Student: A single tryptophan lies among the helices, strands and loops of this site on the UPF0102 protein Moth_0988, from Moorella thermoacetica. The binder is an antibody Fv, with its heavy chain (HC) and light chain (LC) each numbered sequentially.

Target: MTMTRRRRGQIGEAAAAALLADSGYRILERNYRCPLGEIDIVAAQGEEIVFIEVRTRSSQTFGTPQESVDGRKRLRLRRLAAYYLGSRGLAGRSCRFDVVAVWLDRQERVAGVEVIKGAF

Starting Fv: VH: QVQLVQSGAEVKKPGASVKVSCKGSGYTFTDSIMHWVRQAPGQRLEWIGEINPEKGTIYYNQKFKGRVTLTVDISASTAYMELSSLRSEDTAVYYCARSEYDFYYGEFIDVWGQGTLVTVSS VL: DVVMTQSPLSLPVTPGEPASISCRSSQSLPKKIRGIILNWYLQKPGQSPQLLIYGLSNRFSGVPDRFSGSGSGTDFTLKISRVEAEDVGVYYCMQEFQDPATFGQGTKVEIK

Predicted starting complex, target first:
């Protein structure tokens, strides 16, 4: 079970990175960590810095995996983004928060992906 | 050359069971998922289930309500489908079919067996 | 289950002319990384199905370039730019995104 959850997370993140690269994103960092928390993927698209959360779900629960990003989560992500931009000398750069939804089939293989731009 | 060769046609009475075999050759048997699909006369193709020969995991279409059993014999590179409690509406051609998976394009069934006609009549 | 609906169900054609087959899914099919998991098969008379198009628009090995697939969301199309006599048979679309995998009813292409 624990190995399966870790593997699913790794599969989901790999799929997200591949989709983003095919969609004109340039991946800057993966699994960024700081005292304020963690960001799954940091990328650039044009002049914007994009902070990305990867959500991995089973295709058996098909539908938008758009779990509402509640106010506490939004604040945490904004604080993380500000910290990242400051630490990289990018304060003042335009930024955005995206969600990448990844569905896995019963064989734990990627069945679908979707980018939800500007999720918050 | 990838081939799937199935056992011959069968005639069964209602209530009986049938077991169809499917021998794979020309590829590594454990590298691909084996699917079973049937086609009743004049009807669309209907997915029955799949088995992963490497992991042993099996998934069934719920329509068959535990009447179907999928197994493999890895040493013989052979998959089996057994359907029990046969009814006249189970009369169909039964296919085995293997799938490939591409990380960028998804899963696709690329090779089908020749089909096995199962006739259920009293 | 995702219901796949094909139209037309019968398609008489004249050799050399184009043909178009529609497939509609009851639910939107999400994008895979480089396509949608929507496949097309041809079942020639007396034969088992054979793969034509996988992942929406990719021709399988050996499939002539007169076959092309396209679509998005719930609406998908297989086109044959110039029908040949060897193209007769029943065409099926198939989705494999959501279990159980499901097929369309089939479109019978025959020479008129």
């Amino acid at each position: 079970m624990t190995m399966t959850r870790r593997r699913r997370g790794q599969i989901g993140e790999a799929a997200a990175a591949a989709l983003l690269a095919d969609s004109g994103y340039r991946i800057l960092e993966r699994n960024y960590r700081c005292p304020l928390g963690e960001i799954d993927i940091v990328a650039a698209q044009g002049e914007e810095i994009v902070f990305i959360e990867v959500r991995t779900r089973s295709s058996q629960t098909f539908g938008t995996p758009q779990e509402s990003v509640d106010g506490r989560k939004r604040l945490r992500l904004r604080r993380l983004a500000a910290y990242y931009l400051g630490s990289r000398g990018l304060a003042g750069r335009s930024c955005r928060f995206d969600v990448v939804a990844v569905w896995l089939d019963r064989q734990e293989r990627v069945a679908g992906v979707e980018v939800i731009k500007g999720a918050f | 050359q990838v081939q799937l060769v199935q056992s011959g046609a069968e005639v069964k009475k209602p209530g009986a069971s049938v077991k169809v075999s499917c021998k794979g050759s020309g590829y590594t048997f454990t590298d691909s998922i084996m699917h079973w699909v049937r086609q009743a006369p004049g009807q669309r193709l209907e997915w029955i289930g799949e088995i992963n020969p490497e992991k042993g995991t099996i998934y069934y279409n719920q329509k068959f309500k535990g009447r179907v059993t999928l197994t493999v014999d890895i040493s013989a590179s052979t998959a089996y489908m057994e359907l029990s409690s046969l009814r006249s509406e189970d009369t169909a051609v039964y296919y085995c079919a293997r799938s490939e998976y591409d990380f960028y394009y998804g899963e696709f069934i690329d090779v089908w067996g020749q089909g096995t006609l199962v006739t259920v009549s009293s | 289950d995702v219901v796949m609906t094909q139209s037309p169900l019968s398609l008489p054609v004249t050799p050399g002319e184009p043909a178009s087959i529609s497939c509609r899914s009851s639910q939107s099919l999400p994008k895979k990384i480089r396509g949608i998991i929507l496949n097309w098969y041809l079942q020639k008379p007396g034969q088992s199905p054979q793969l034509l198009i996988y992942g929406l628009s990719n021709r399988f090995s050996g499939v002539p370039d007169r076959f092309s697939g396209s679509g998005s969301g719930t609406d998908f199309t297989l086109k044959i730019s110039r029908v040949e006599a060897e193209d007769v048979g029943v065409y099926y679309c198939m989705q494999e995104f959501q279990d159980p995998a499901t097929f369309g009813q089939g479109t019978k292409v025959e020479i008129k």

How do they meet?

Tutor: Every structure and effect on binding here is computed, not measured. HC CDR-H2 and CDR-H3 meet the target loop from Arg106 to Val110. LC CDR-L1 lies along the strand from Ala111 to Val113 and, with CDR-H3, covers the helix bearing Ala15, Ala18 and Asp22. We compare each mutant with the template, the best design so far.

Student: What does LC Lys32Gly + Gln98Gly do?

Tutor: It is predicted to be strongly beneficial and becomes the template. In CDR-L1, Lys32 rested on target Val110 and Ala111, whereas glycine only skims the strand. In CDR-L3, Gln98 grazed target Phe62, while Gly98 forms a backbone hydrogen bond to target Arg106. That arginine loses its salt bridge to LC Asp99 but gains packing from HC Trp47 and Glu50. The glycines may let the loops settle better, though neither can be credited alone.

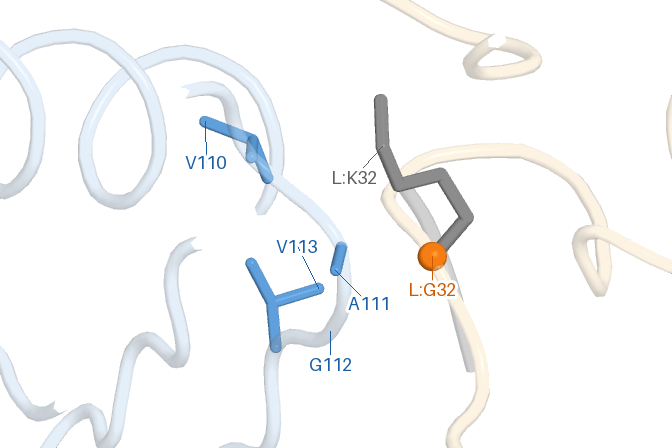
LC Lys32Gly beside target Val110 to Val113, with the old side chain gray, the new orange and target residues blue. These views use one predicted model apiece and draw its polar contacts as dashes; the text follows the consensus of the predictions, so the two can differ.

Student: And HC Glu50Ser + Thr57Leu, in CDR-H2?

Tutor: The prediction is neutral, so the template stays. Glu50 formed a salt bridge with target Arg106, and both original residues hydrogen-bonded to target Gln107. Their replacements hardly reach either. New packing elsewhere, including HC Asn52 against Gln107, may compensate.

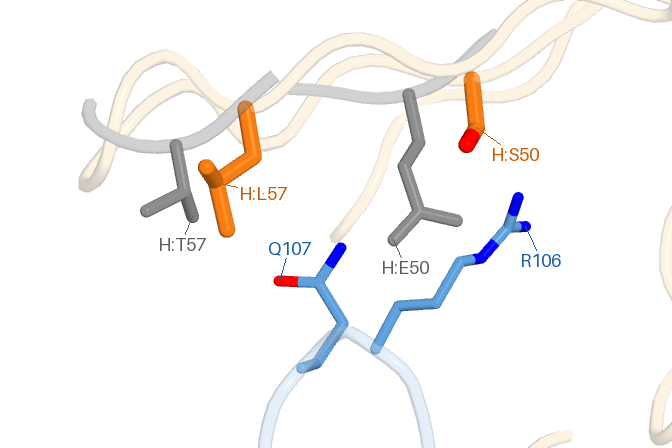
HC Glu50Ser + Thr57Leu with target Arg106 and Gln107.

Student: What about HC Tyr101Gln, in CDR-H3?

Tutor: That is predicted to be strongly deleterious. The tyrosine lay against target Arg109 and hydrogen-bonded to the Val110 backbone, and the mutant cannot be placed reliably. Glutamine can also form hydrogen bonds, so the ring's reach and flat surface probably matter.

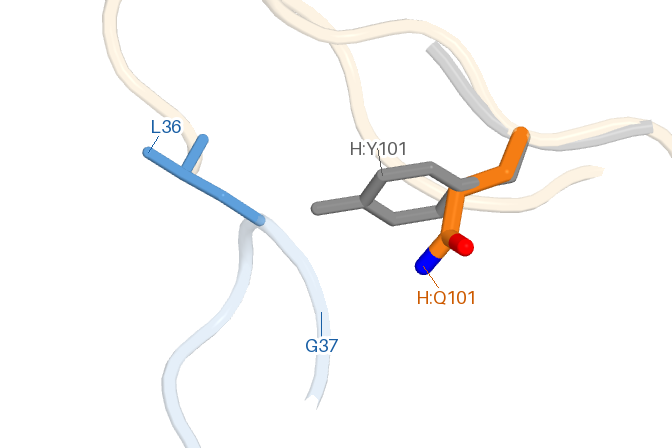
HC Tyr101Gln, with the old binder laid onto the new pose and target Leu36 and Gly37 drawn.

Student: How does LC Phe97Thr fare?

Tutor: It comes out neutral in the prediction and is not kept. This CDR-L3 ring covered target Ser59 and Phe62, while threonine leans on Ala111 instead. An aromatic seems optional here.

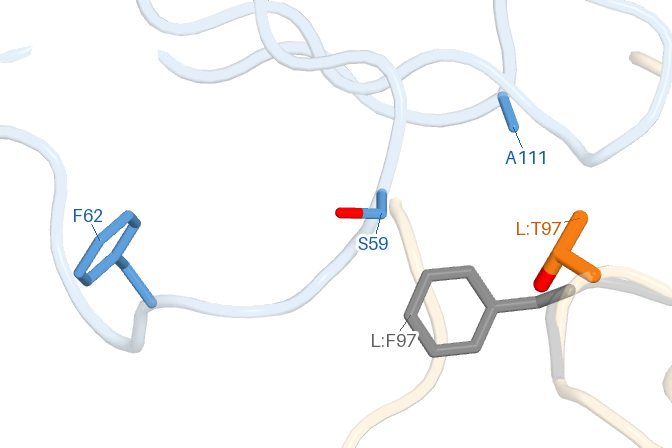
LC Phe97Thr with target Ser59, Phe62 and Ala111.

Student: HC Glu50Asp + LC Ile33Tyr?

Tutor: A strongly deleterious effect is predicted, with no trustworthy pose. HC Glu50 engaged target Arg106 and Gln107, and LC Ile33 fitted among target Ala15, Ala18, Val110 and Val113. Tyrosine may crowd that hydrophobic patch, but the shorter acid could also contribute.

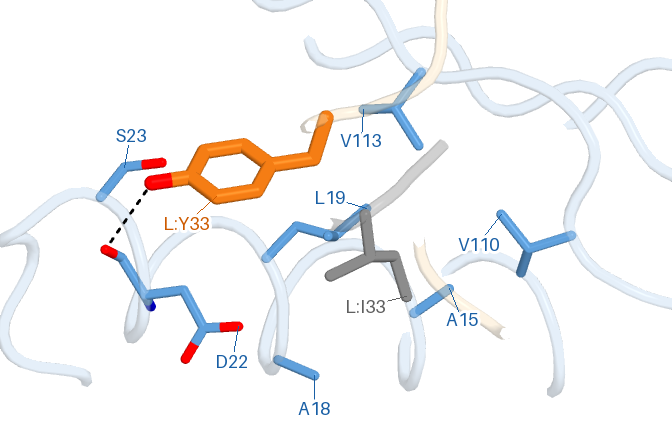
LC Ile33Tyr amid target residues including Ala15, Ala18, Val110 and Val113.

Student: What happens with LC Gly32Phe + Phe97Thr?

Tutor: The pair is predicted to be strongly deleterious. Where glycine skimmed the surface, Phe32 presses on target Val110 through Val113, and position 97 trades target Ser59 for Gln60 and Ala111. Meanwhile HC Phe103 loses target Ala15, and LC Ile33 loses Val113. Since Phe97Thr alone is neutral, the new ring is the likely cause, perhaps by displacing its neighbours.

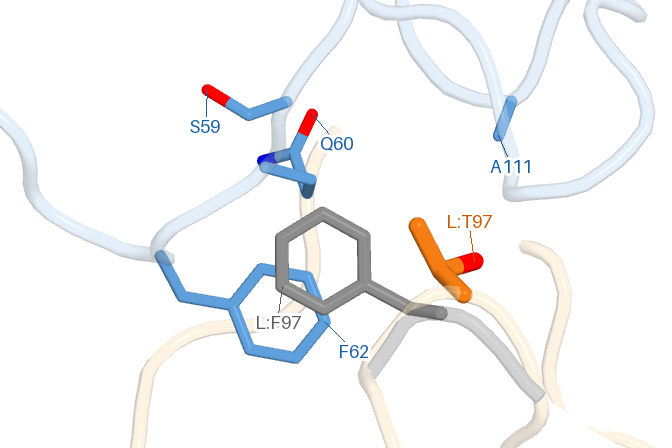
LC Phe97Thr with target Ser59, Gln60, Phe62 and Ala111.

Student: And LC Arg34Ile?

Tutor: The prediction is strongly deleterious. This CDR-L1 arginine formed a salt bridge with target Asp22, and the mutant finds no dependable pose. Isoleucine offers the acid no charge partner, which plausibly explains it.

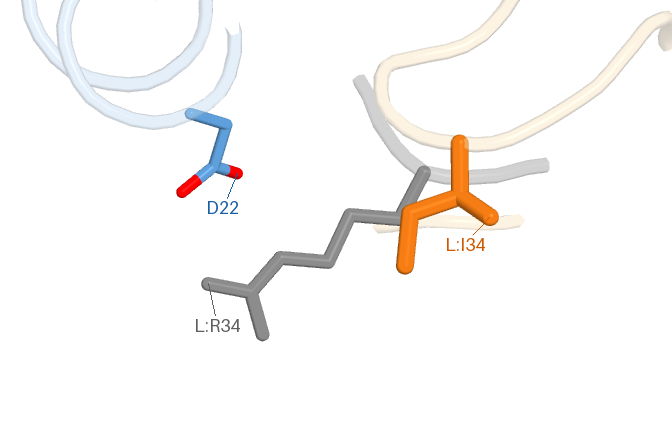
LC Arg34Ile with target Asp22.

Student: What does LC Pro30Ile do?

Tutor: It is predicted to be strongly deleterious. Proline nestled against target Phe62 and Gly112, whereas isoleucine makes no lasting contact and the Fv shifts. Proline's restricted backbone may hold CDR-L1 in shape.

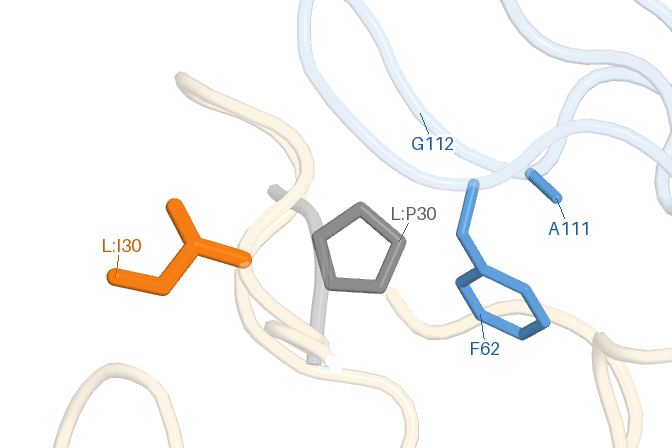
LC Pro30Ile with target Phe62, Ala111 and Gly112.

Student: How about HC Asn52Asp + Phe103Tyr?

Tutor: Together they are predicted to be strongly deleterious. Position 52 loses its hydrogen bond to target Gln107. Phe103, in CDR-H3, covered target Ala14, Ala15 and Ala18; tyrosine still covers the latter two and hydrogen-bonds to the helix backbone. Burying a new charge or hydroxyl may cost more than those bonds repay, but the changes cannot be separated.

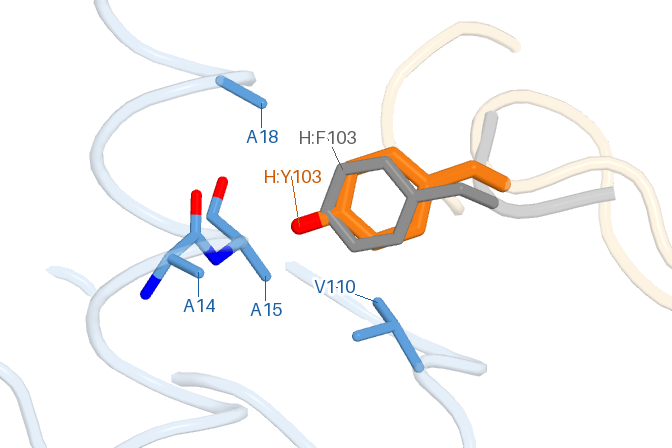
HC Phe103Tyr with target Ala14, Ala15, Ala18 and Val110.

Student: And HC Asn52Ser by itself?

Tutor: Its predicted effect is neutral, leaving the template as it is. Serine gives up asparagine's hydrogen bond to target Gln107, but HC Lys55 gains one to that residue's backbone, possibly making up the difference.

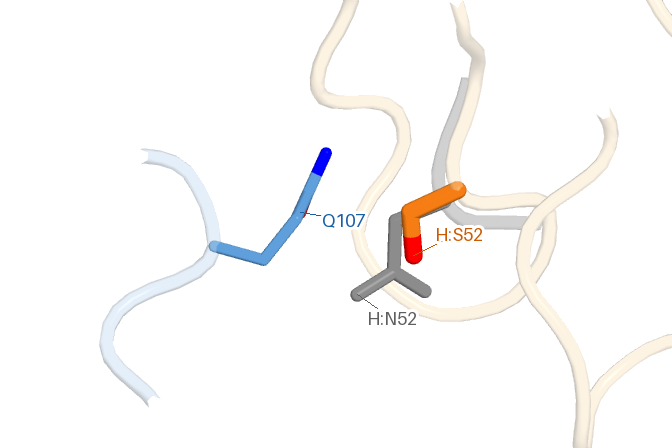
HC Asn52Ser with target Gln107.

Student: LC Gly32Trp + Ala101Tyr?

Tutor: This mutant is predicted to be strongly deleterious, and its placement is uncertain. Gly32 skimmed the target strand, and Ala101, in CDR-L3, just reached target Arg106. Either large ring might lack room, which at position 32 would agree with the phenylalanine mutant.

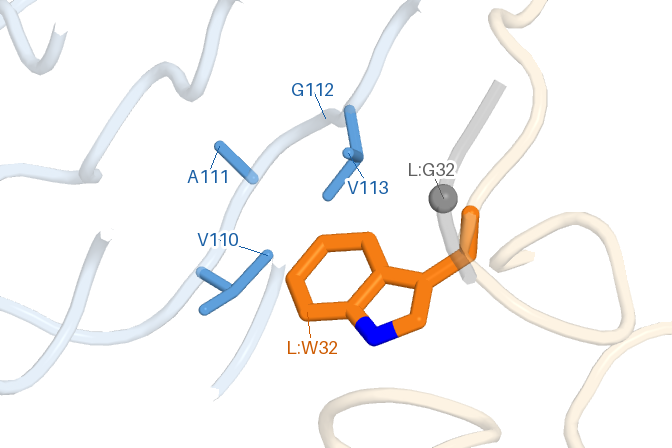
LC Gly32Trp with target Val110 to Val113.

Student: What about LC Pro30Trp?

Tutor: A strongly deleterious result is predicted. Proline's contacts with target Phe62 and Gly112 vanish, tryptophan finds no stable replacement, and the Fv moves. As with isoleucine, hydrophobic bulk seems no substitute for proline's shape.

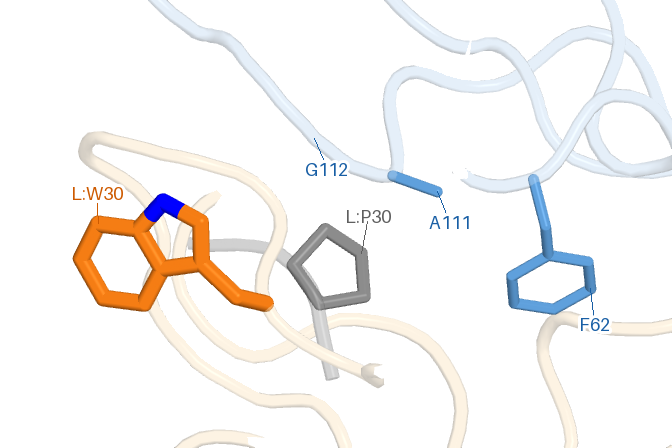
LC Pro30Trp with target Phe62, Ala111 and Gly112.

Student: How does HC Lys55Asp fare?

Tutor: It is predicted to be neutral and is not carried forward. This CDR-H2 lysine sat near the similarly charged target Arg7, while aspartate makes no persistent contact. Any repulsion there is probably minor.

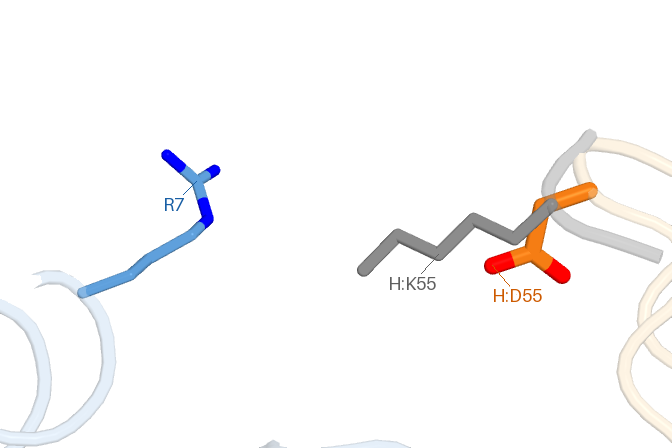
HC Lys55Asp with target Arg7.

Student: And LC Leu29Ile?

Tutor: That change is predicted to be beneficial and joins the template. Leucine only brushed target Phe62, and isoleucine has no consistent target contact. LC Arg34 gains packing on target Asp22, while LC Gly98 loses its hydrogen bond to target Arg106. These contacts do not clearly explain the gain; an adjustment of CDR-L1 is possible.

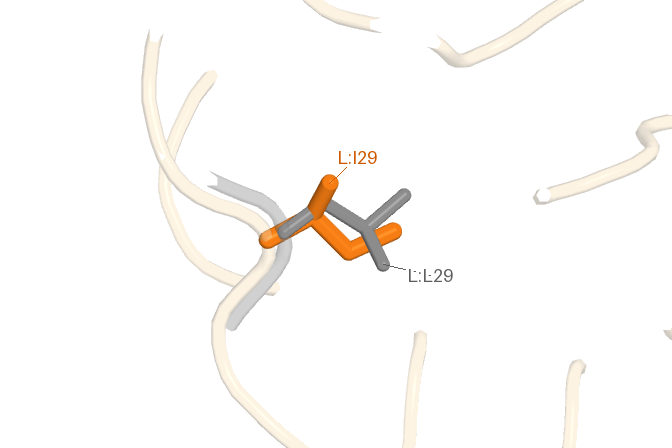
LC Leu29Ile, with no target residue close enough to draw.

Student: What does LC Lys31Arg do?

Tutor: It is slightly beneficial in the prediction, so the template takes it too. Both residues form a backbone-to-backbone hydrogen bond with target Val113, and LC Ile33 stops packing against that valine. The contacts leave the small gain unexplained.

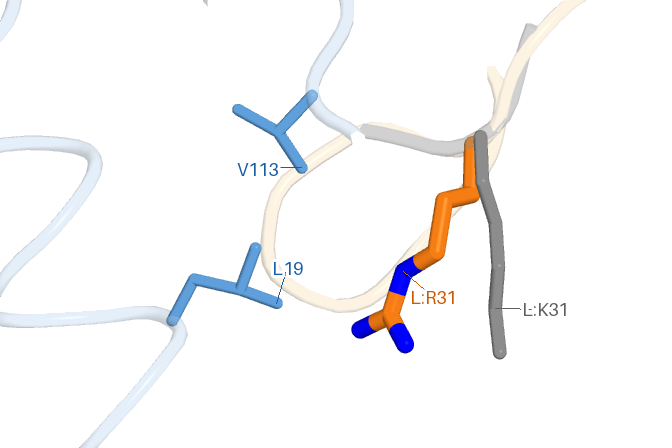
LC Lys31Arg with target Leu19 and Val113.

Student: HC Tyr104Asn?

Tutor: It is predicted to be strongly deleterious. Tyrosine only grazed target Ala18 and Asp22, and asparagine holds no contact. Although LC Arg31 gains a salt bridge to Asp22, HC Phe103 and LC Ile33 and Arg34 all lose some packing. The ring may brace these neighbours.

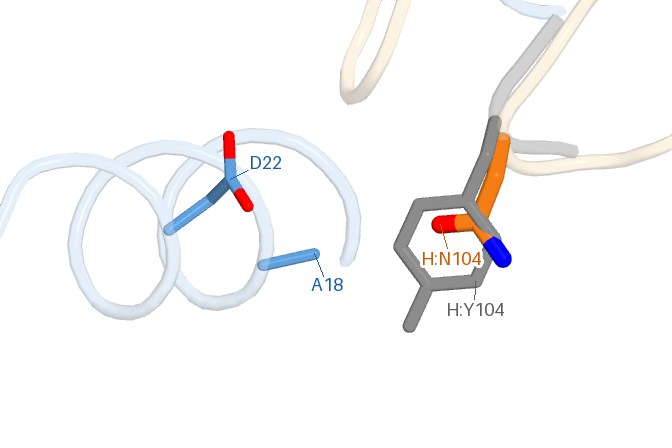
HC Tyr104Asn with target Ala18 and Asp22.

Student: And HC Phe103Pro?

Tutor: The predicted effect is strongly deleterious. Phenylalanine lay across target Ala14, Ala15 and Ala18, and proline keeps none of these contacts. Small alanines leave a flat, nonpolar face that likely suits an aromatic ring, and proline may also distort CDR-H3.

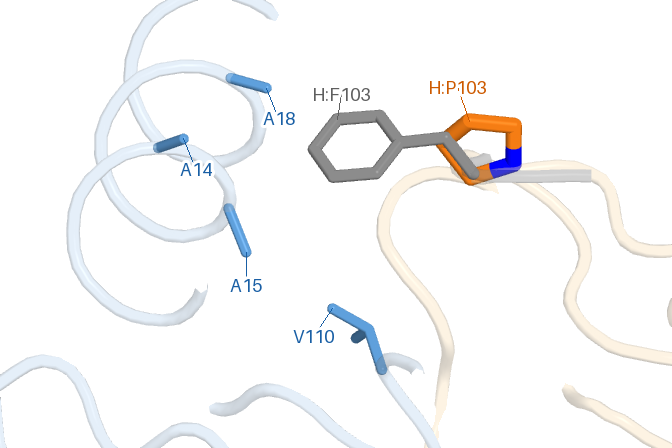
HC Phe103Pro with target Ala14, Ala15, Ala18 and Val110.

Student: Which design ranks highest overall?

Tutor: The one carrying LC Leu29Ile + Lys31Arg + Lys32Gly + Gln98Gly. It is predicted to be far better than the start, with a confidently modelled interface.

Its sequence: VH: QVQLVQSGAEVKKPGASVKVSCKGSGYTFTDSIMHWVRQAPGQRLEWIGEINPEKGTIYYNQKFKGRVTLTVDISASTAYMELSSLRSEDTAVYYCARSEYDFYYGEFIDVWGQGTLVTVSS VL: DVVMTQSPLSLPVTPGEPASISCRSSQSIPRGIRGIILNWYLQKPGQSPQLLIYGLSNRFSGVPDRFSGSGSGTDFTLKISRVEAEDVGVYYCMQEFGDPATFGQGTKVEIK

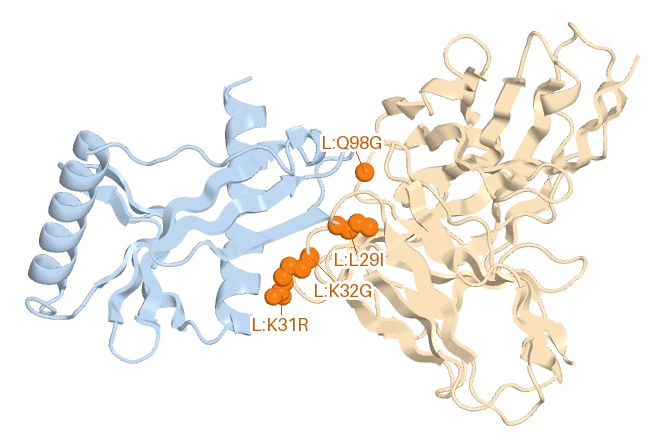
The whole final complex, with the target pale blue, the binder pale orange and side chains that differ from the start as orange spheres.

Student: So what does this target want from a binder?

Tutor: The predictions favor nonpolar cover for its alanine-rich helix, from HC Phe103 and LC Ile33, and a positive partner for its Asp22, from LC Arg34. They favor HC Tyr101 against target Arg109 and Val110. Along the target strand, they prefer a CDR-L1 with Ile29, Pro30, a backbone hydrogen bond from Arg31, and Gly32, whose benefit is seen only together with LC Gly98. HC Tyr104 is worth keeping despite its light contact.

There is more latitude at LC 97 and in CDR-H2, where some polar contacts to target Arg106 and Gln107 can be traded. The predictions argue against large rings at LC 32, replacing LC Pro30, removing the charge at LC 34 and stripping the aromatics from HC 101, 103 or 104. Tyrosine at LC 33, LC 101 or HC 103 and aspartate at HC 50 or 52 are also suspect, though each appears only alongside another change.